Client: The target is the DUF2187 domain-containing protein from Certrevirus: MQMNDFVGNPLTIGDEVVFTEYKRHGMTCGKIIGFSKTLHMAIIEYTSEGGSVRKTKKTSGYVVKVVK

The starting nanobody, numbered sequentially: QVQLQESGGGLVQAGGSLRLSCAASGNTDDIAVMGWYRQAPGKERELVASIDGLGFAYYADSVKGRFTISRDNAKNTVYLQMNSLKPEDTAVYYCAAVTERILENDDDEGDTFQYWGQGTQVTVSS

Predicted starting complex, target first:
């Protein structure tokens, strides 16, 4: 399965990304840990503001790869 | 608490066009992604196209350049314009939706669309 970020960069497991949450202003940092073929979404692990490790799924429109 | 109603399916000759509609009702403000799946006899259901809240669209390779997904925010309705239809596009087409709450869950509930329509038949004859 091939999936790109918002600007067309390919995403791979282990990539650092920024993504948006609904109902929040700003961006959150996370890491690609997998992909859902059923949903065609990236699975992203991140640390919430409260310090807990969480997962979210995002379409390409909500994700940008951090390129060094 | 979201209901999805498809319309617009039917019989069409190869090379023809159809436009599918999917109207969402109920608690629609949490919907993150809507999409179209299809299932042909003896095959697994496959994602055809999807659209998120920002209007970003995904298309399966088999339909790129021929199908266009769009949405009408005022009517909570998603459309699939299907052009240059081929016999292999014959399938039952299902509208689906998922909320962001489900997408934020770990594993068990978040690897599928949460709401499904009942399907509309598209048949493309040669």
């Amino acid at each position: 399965m091939q999936m790109n970020d918002f600007v067309g960069n390919p995403l791979t497991i282990g990539d650092e990304v920024v993504f948006t949450e609904y109902k929040r202003h700003g961006m959150t940092c996370g890491k690609i840990i997998g992909f859902s073929k059923t949903l065609h979404m990236a699975i992203i692990e991140y640390t919430s503001e409260g310090g807990s490790v969480r997962k979210t799924k995002k379409t390409s429109g909500y994700v940008v790869k951090v390129v060094k | 608490q979201v209901q999805l109603q498809e319309s617009g399916g039917g019989l069409v000759q190869a090379g023809g066009s159809l436009r599918l509609s999917c109207a969402a009702s109920g608690n629609t403000d949490d919907i993150a992604v809507m999409g179209w799946y299809r299932q042909a006899p003896g095959k697994e259901r496959e994602l055809v196209a999807s659209i998120d809240g920002l209007g970003f669209a995904y298309y399966a390779d088999s339909v790129k350049g021929r199908f266009t997904i769009s949405r009408d925010n005022a009517k909570n309705t998603v459309y699939l314009q299907m052009n240059s239809l081929k016999p292999e596009d014959t399938a039952v087409y299902y509208c689906a939706a998922v909320t962001e709450r489900i997408l934020e869950n770990d594993d068990d509930e978040g690897d599928t669309f949460q709401y499904w329509g009942q399907g509309t038949q598209v048949t493309v004859s040669s």

Consultant: All structures and outcomes here come from comparing computed predictions, not from measurement.

Client: In the binder's CDR3, Leu103 packs against target Met41 and Lys57 and pairs backbones with Lys57, while Gly110 grazes target Leu39 and Lys57. L103P with G110S: good idea or bad?

Consultant: Bad idea; predicted binding drops, and no reliable pose emerges. Proline lacks a backbone NH and could disrupt the pairing, but either substitution may be responsible.

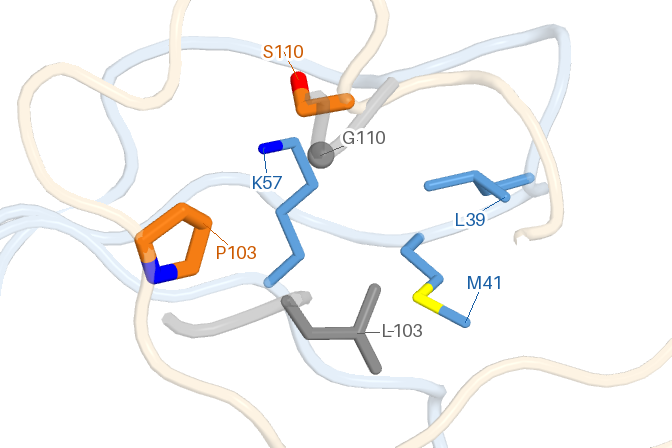
L103P and G110S overlaid on the template's pose near target Leu39, Met41 and Lys57, with old side chains gray, new ones orange and target residues blue. Here and below, any dashes link polar atoms that lie close in one sampled model; a bond that most other predictions lack is treated as absent in the text.

Client: Asp30 in CDR1 forms a salt bridge with target Lys23. Does the D30E mutant bind more tightly than the template?

Consultant: No, predicted binding is essentially unchanged. Glu30 finds no lasting contact, so the bridge seems dispensable.

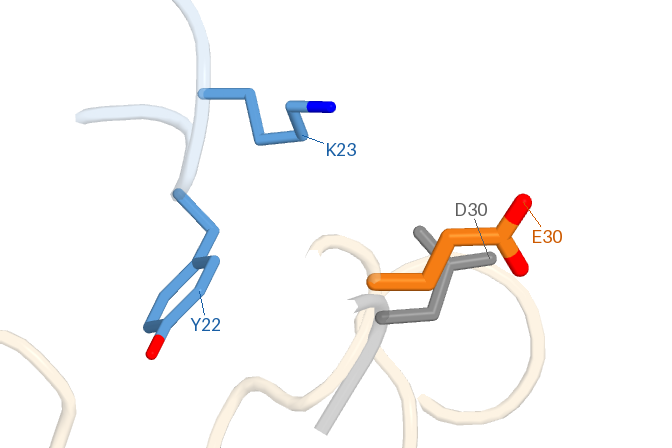
D30E with target Tyr22 and Lys23.

Client: Leu54 in CDR2 rests against target Tyr62. What is expected of L54I?

Consultant: Likely comparable to the template. Ile54 touches target Gly61 and Tyr62, apparently an even trade between similar hydrophobic side chains.

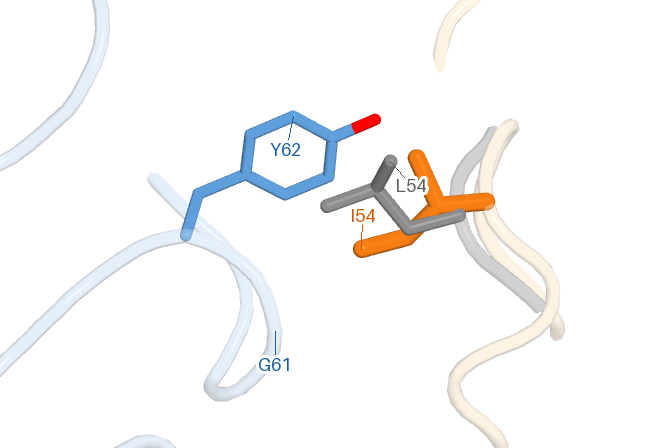
L54I with target Gly61 and Tyr62.

Client: Asp52 in CDR2 hydrogen-bonds to target Thr59 and sits against it and Tyr62. Evaluate D52Y: better, worse or equivalent?

Consultant: A worse binder, by prediction, with no dependable pose. A bulky ring probably cannot fit where the short carboxylate bonds.

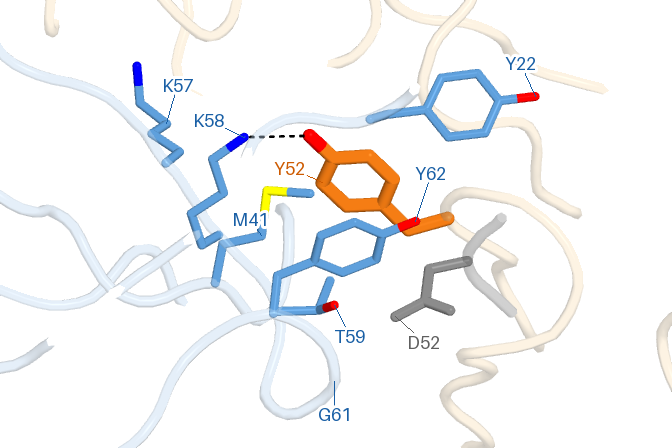
D52Y amid target residues including Thr59, Gly61 and Tyr62.

Client: Phe56 in CDR2 covers target Phe6, Ser60 and Gly61. Where does F56H stand?

Consultant: Level with the template in the model. His56 still meets target Phe6 and Gly61, suggesting another flat ring can serve.

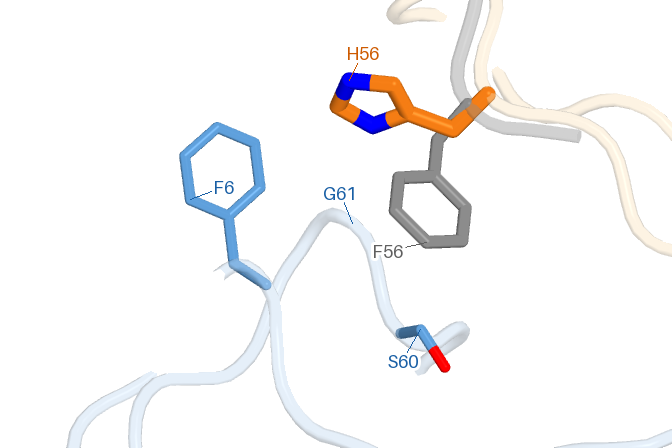
F56H with target Phe6, Ser60 and Gly61.

Client: Leu54 contacts target Tyr62, and Leu103 target Met41 and Lys57. Does L54W with L103D weaken binding?

Consultant: Yes, it is predicted weaker, and its placement is uncertain. Tryptophan may be too large, or aspartate too polar; this mutant cannot separate them.

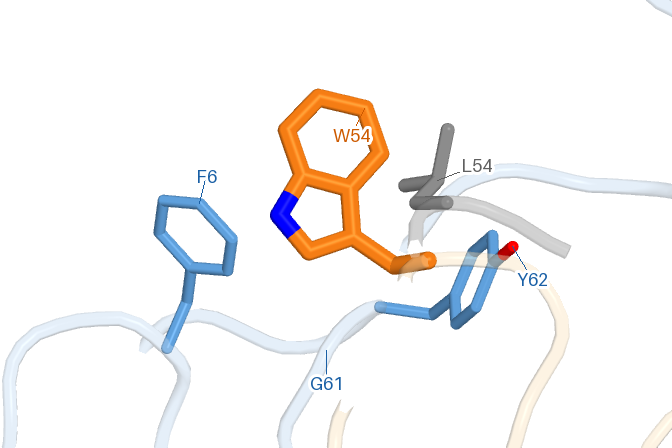
L54W with target Phe6, Gly61 and Tyr62.

Client: Tyr58 in CDR2 leans on target His40. Is Y58Q a good idea?

Consultant: A bad one; modelled affinity falls and no trustworthy pose appears. Glutamine presumably cannot replace a ring's broad contact with the histidine.

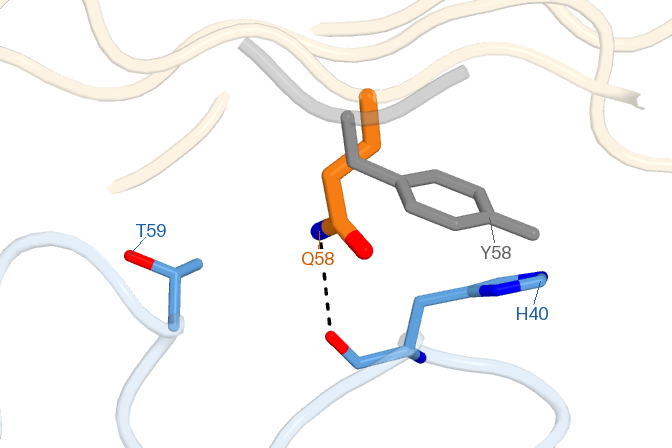
Y58Q with target His40 and Thr59.

Client: Back to Leu54, beside target Tyr62. Does the L54F mutant bind more tightly?

Consultant: Yes, it is predicted to, and it becomes the template. Phe54 lies against target Gly61 and Tyr62, and binder Asp52 gains a hydrogen bond to the Gly61 backbone. Isoleucine reached the same residues without benefit, so the flat aromatic face probably matters.

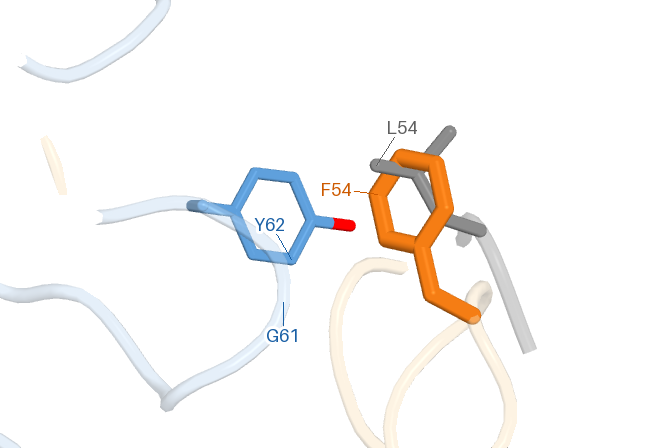
L54F with target Gly61 and Tyr62.

Client: Gly53 in CDR2 only brushes target Tyr62, as Val98 in CDR3 does target Met41. What is expected of G53R with V98I?

Consultant: Likely improved, and both are carried forward. Arg53 packs against target Tyr62, which also gains a hydrogen bond from binder Glu100, while Ile98 remains peripheral. Enclosing the tyrosine may help, though neither substitution is isolated.

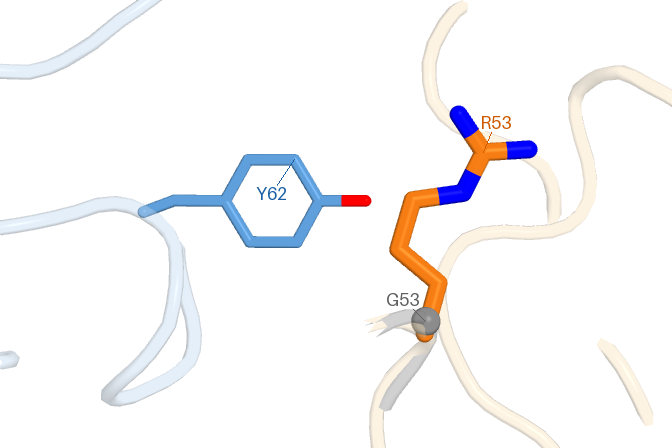
G53R with target Tyr62.

Client: Asp111 in CDR3 hydrogen-bonds to target Ser36. Is D111P better, worse or equivalent?

Consultant: Worse, in the prediction. Pro111 loses that bond and just skims target Leu39. Contacts shift elsewhere in CDR3, so its rigid backbone may reshape the loop.

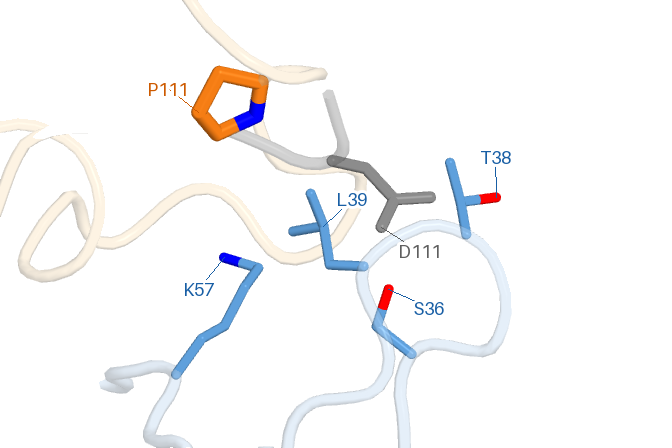
D111P with target Ser36, Thr38, Leu39 and Lys57.

Client: And where does D111H, replacing that same partner of target Ser36, stand?

Consultant: Level, as modelled. His111 also loses the bond, only grazing target Leu39 and Lys57. That points to backbone restriction as proline's problem.

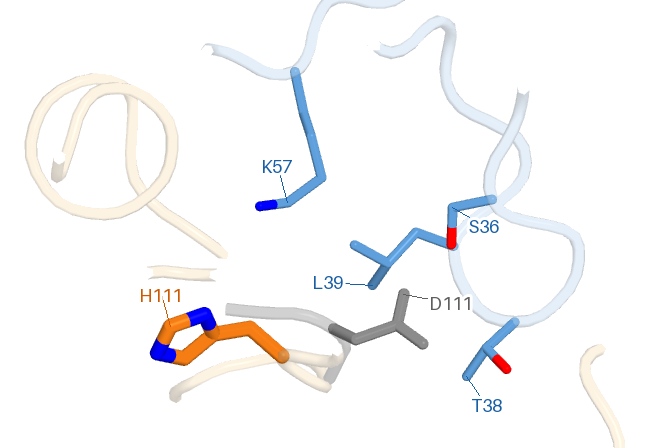
D111H with target Ser36, Thr38, Leu39 and Lys57.

Client: Arg53 packs against target Tyr62, and Asp106 in CDR3 against target Lys55. Does R53F with D106N weaken binding?

Consultant: No, predicted binding is unchanged. Phe53 hardly reaches target Tyr62, Asn106 merely brushes target Lys57, and binder Glu100 loses its bond to Tyr62. These contacts seem individually modest, unless the substitutions offset each other.

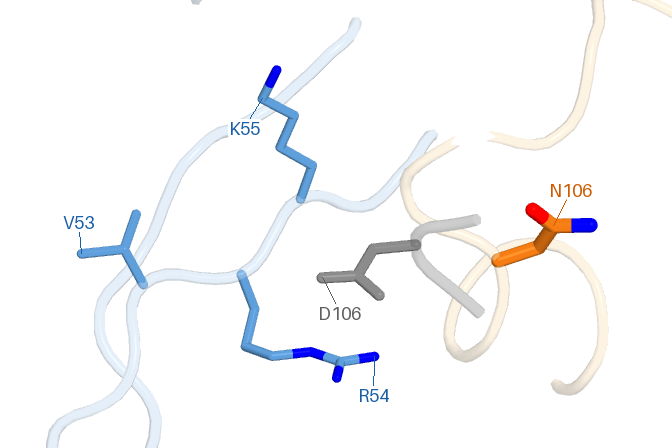
D106N with target Val53, Arg54 and Lys55.

Client: In CDR3, Glu100 touches target Tyr22 and Tyr62, hydrogen-bonding to the latter, and Arg101 lies against Tyr22. E100V with R101I: good idea or bad?

Consultant: Bad; computed affinity drops. Val100 keeps only target Tyr22, and Ile101 has no stable partner. Long polar side chains may reach these tyrosines better, though the blame cannot be divided.

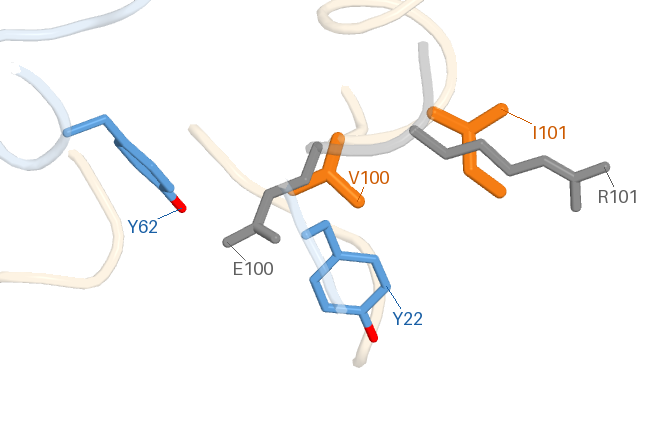
E100V and R101I with target Tyr22 and Tyr62.

Client: Leu103 now packs against target Met41, with backbone bonds to target Thr56 and Lys57. Does L103D alone bind more tightly?

Consultant: No, predicted binding is weaker. Asp103 loses those contacts and only grazes target Arg24, while binder Ala32 and Arg53 leave target Tyr62. A charge seems poorly suited beside the methionine, which could also account for the earlier L54W and L103D result.

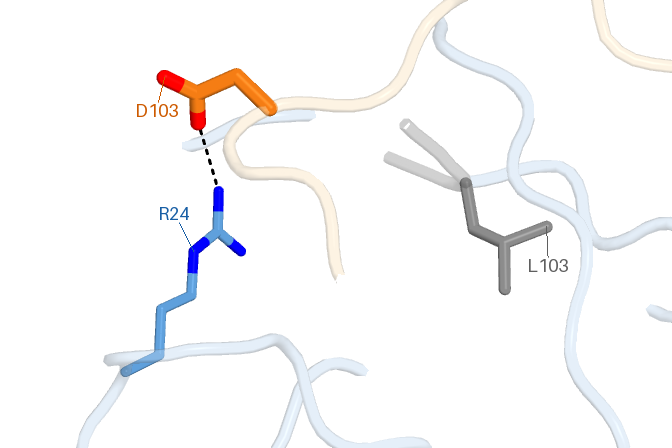
L103D near target Arg24, with the template overlaid on the mutant's pose.

Client: What is expected when Y58K replaces the ring against target His40?

Consultant: Likely impaired, although Lys58 touches target Met1, Met3 and His40 and hydrogen-bonds to target Thr59. The added contacts don't explain the decline; taken with glutamine, it suggests the ring itself matters.

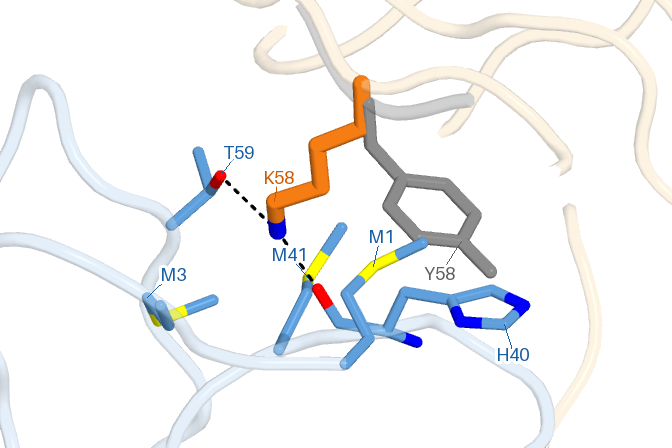
Y58K with target Met1, Met3, His40, Met41 and Thr59.

Client: Take Leu103 again, against target Met41 and bonded to Thr56 and Lys57. Is L103M better, worse or equivalent?

Consultant: A better binder in the model, and the new template. Met103 keeps the backbone pairing with target Lys57 and packs against target Met41, Lys57, Lys58 and Tyr62. Its longer, flexible hydrophobic chain probably fills this space more fully.

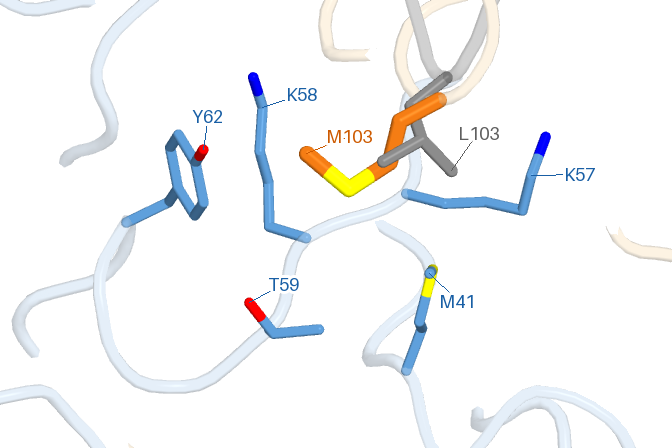
L103M with target Met41, Lys57, Lys58, Thr59 and Tyr62.

Client: Ile102 in CDR3 makes only glancing contact with target Lys57. Where does I102G stand?

Consultant: Ahead in predicted binding, so it is kept. Gly102 touches just as lightly, and binder Met103 and Asp106 lose some packing. Contacts don't explain the gain; glycine may let the loop bend with less strain.

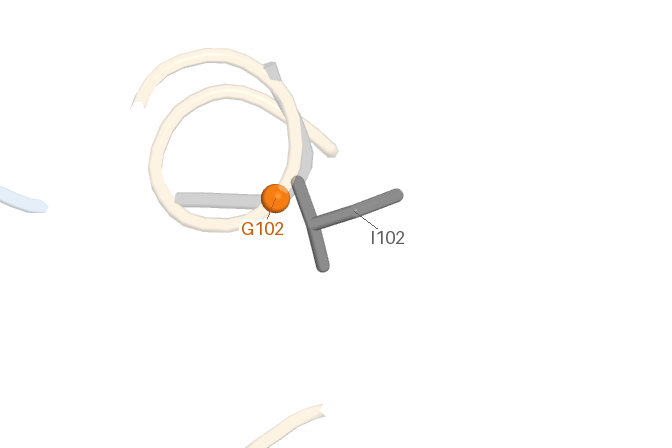
Close-up of I102G.

Client: Phe56 still covers target Phe6, Ser60 and Gly61. Does F56V weaken binding?

Consultant: Yes, the prediction is weaker. Val56 retains only target Phe6. Unlike histidine, it presumably lacks the flat surface to extend over Gly61.

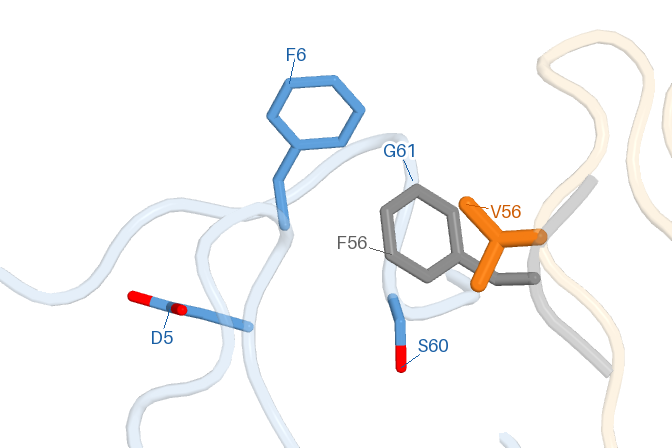
F56V with target Asp5, Phe6, Ser60 and Gly61.

Client: F56S replaces that same ring, and T112F a CDR3 threonine that skims target Leu39. Together, good idea or bad?

Consultant: Bad; expected binding drops. Ser56 touches only target Ser60, and Phe112 still just skims Leu39. Losing the ring is the likelier cause, given valine's result, but it is not isolated here.

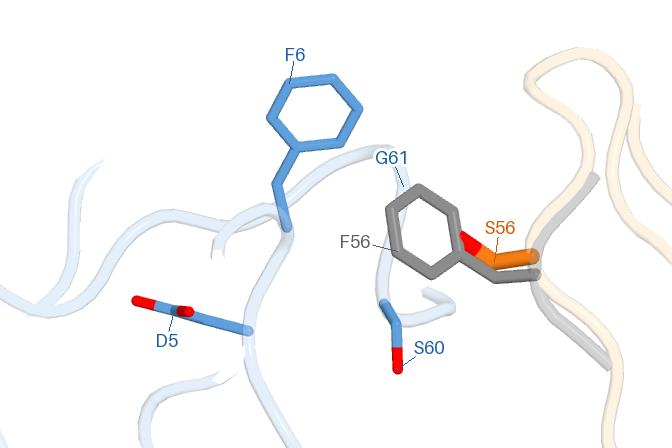
F56S with target Asp5, Phe6, Ser60 and Gly61.

Client: Which design is best overall, and what does this target want?

Consultant: The template carrying G53R, L54F, V98I, I102G and L103M, predicted to bind far better than the start, with a confidently modelled interface: QVQLQESGGGLVQAGGSLRLSCAASGNTDDIAVMGWYRQAPGKERELVASIDRFGFAYYADSVKGRFTISRDNAKNTVYLQMNSLKPEDTAVYYCAAITERGMENDDDEGDTFQYWGQGTQVTVSS

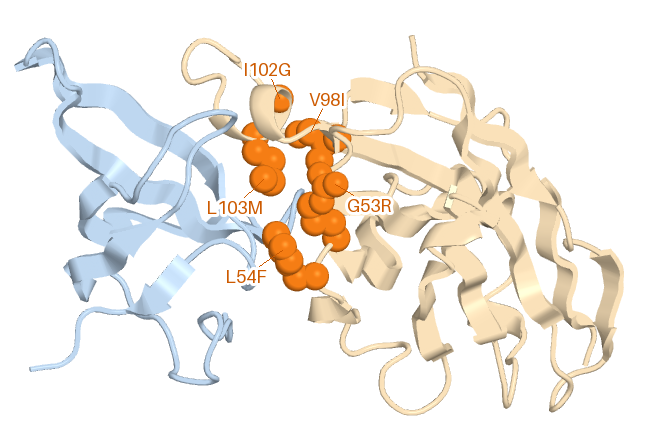
The final complex, target pale blue and binder pale orange, with side chains that differ from the start as orange spheres.

The predictions favor flat rings in CDR2: phenylalanine at binder position 54 against target Gly61 and Tyr62, phenylalanine or histidine at 56 over target Phe6 and Gly61, and tyrosine at 58 against target His40. Small, polar Asp52 suits target Thr59.

In CDR3, they favor methionine at 103, reaching target Met41 and Tyr62 while its backbone pairs with target Lys57, and glycine just before it. Glu100 and Arg101 are best kept against the target's tyrosines, judging from their joint replacement. Arg53 and Ile98 have support only as a pair.

Binder positions 30 and 111 tolerate some change. The predictions argue against bulk at 52, losing the rings at 56 or 58, aspartate at 103, and proline at 111 and possibly 103.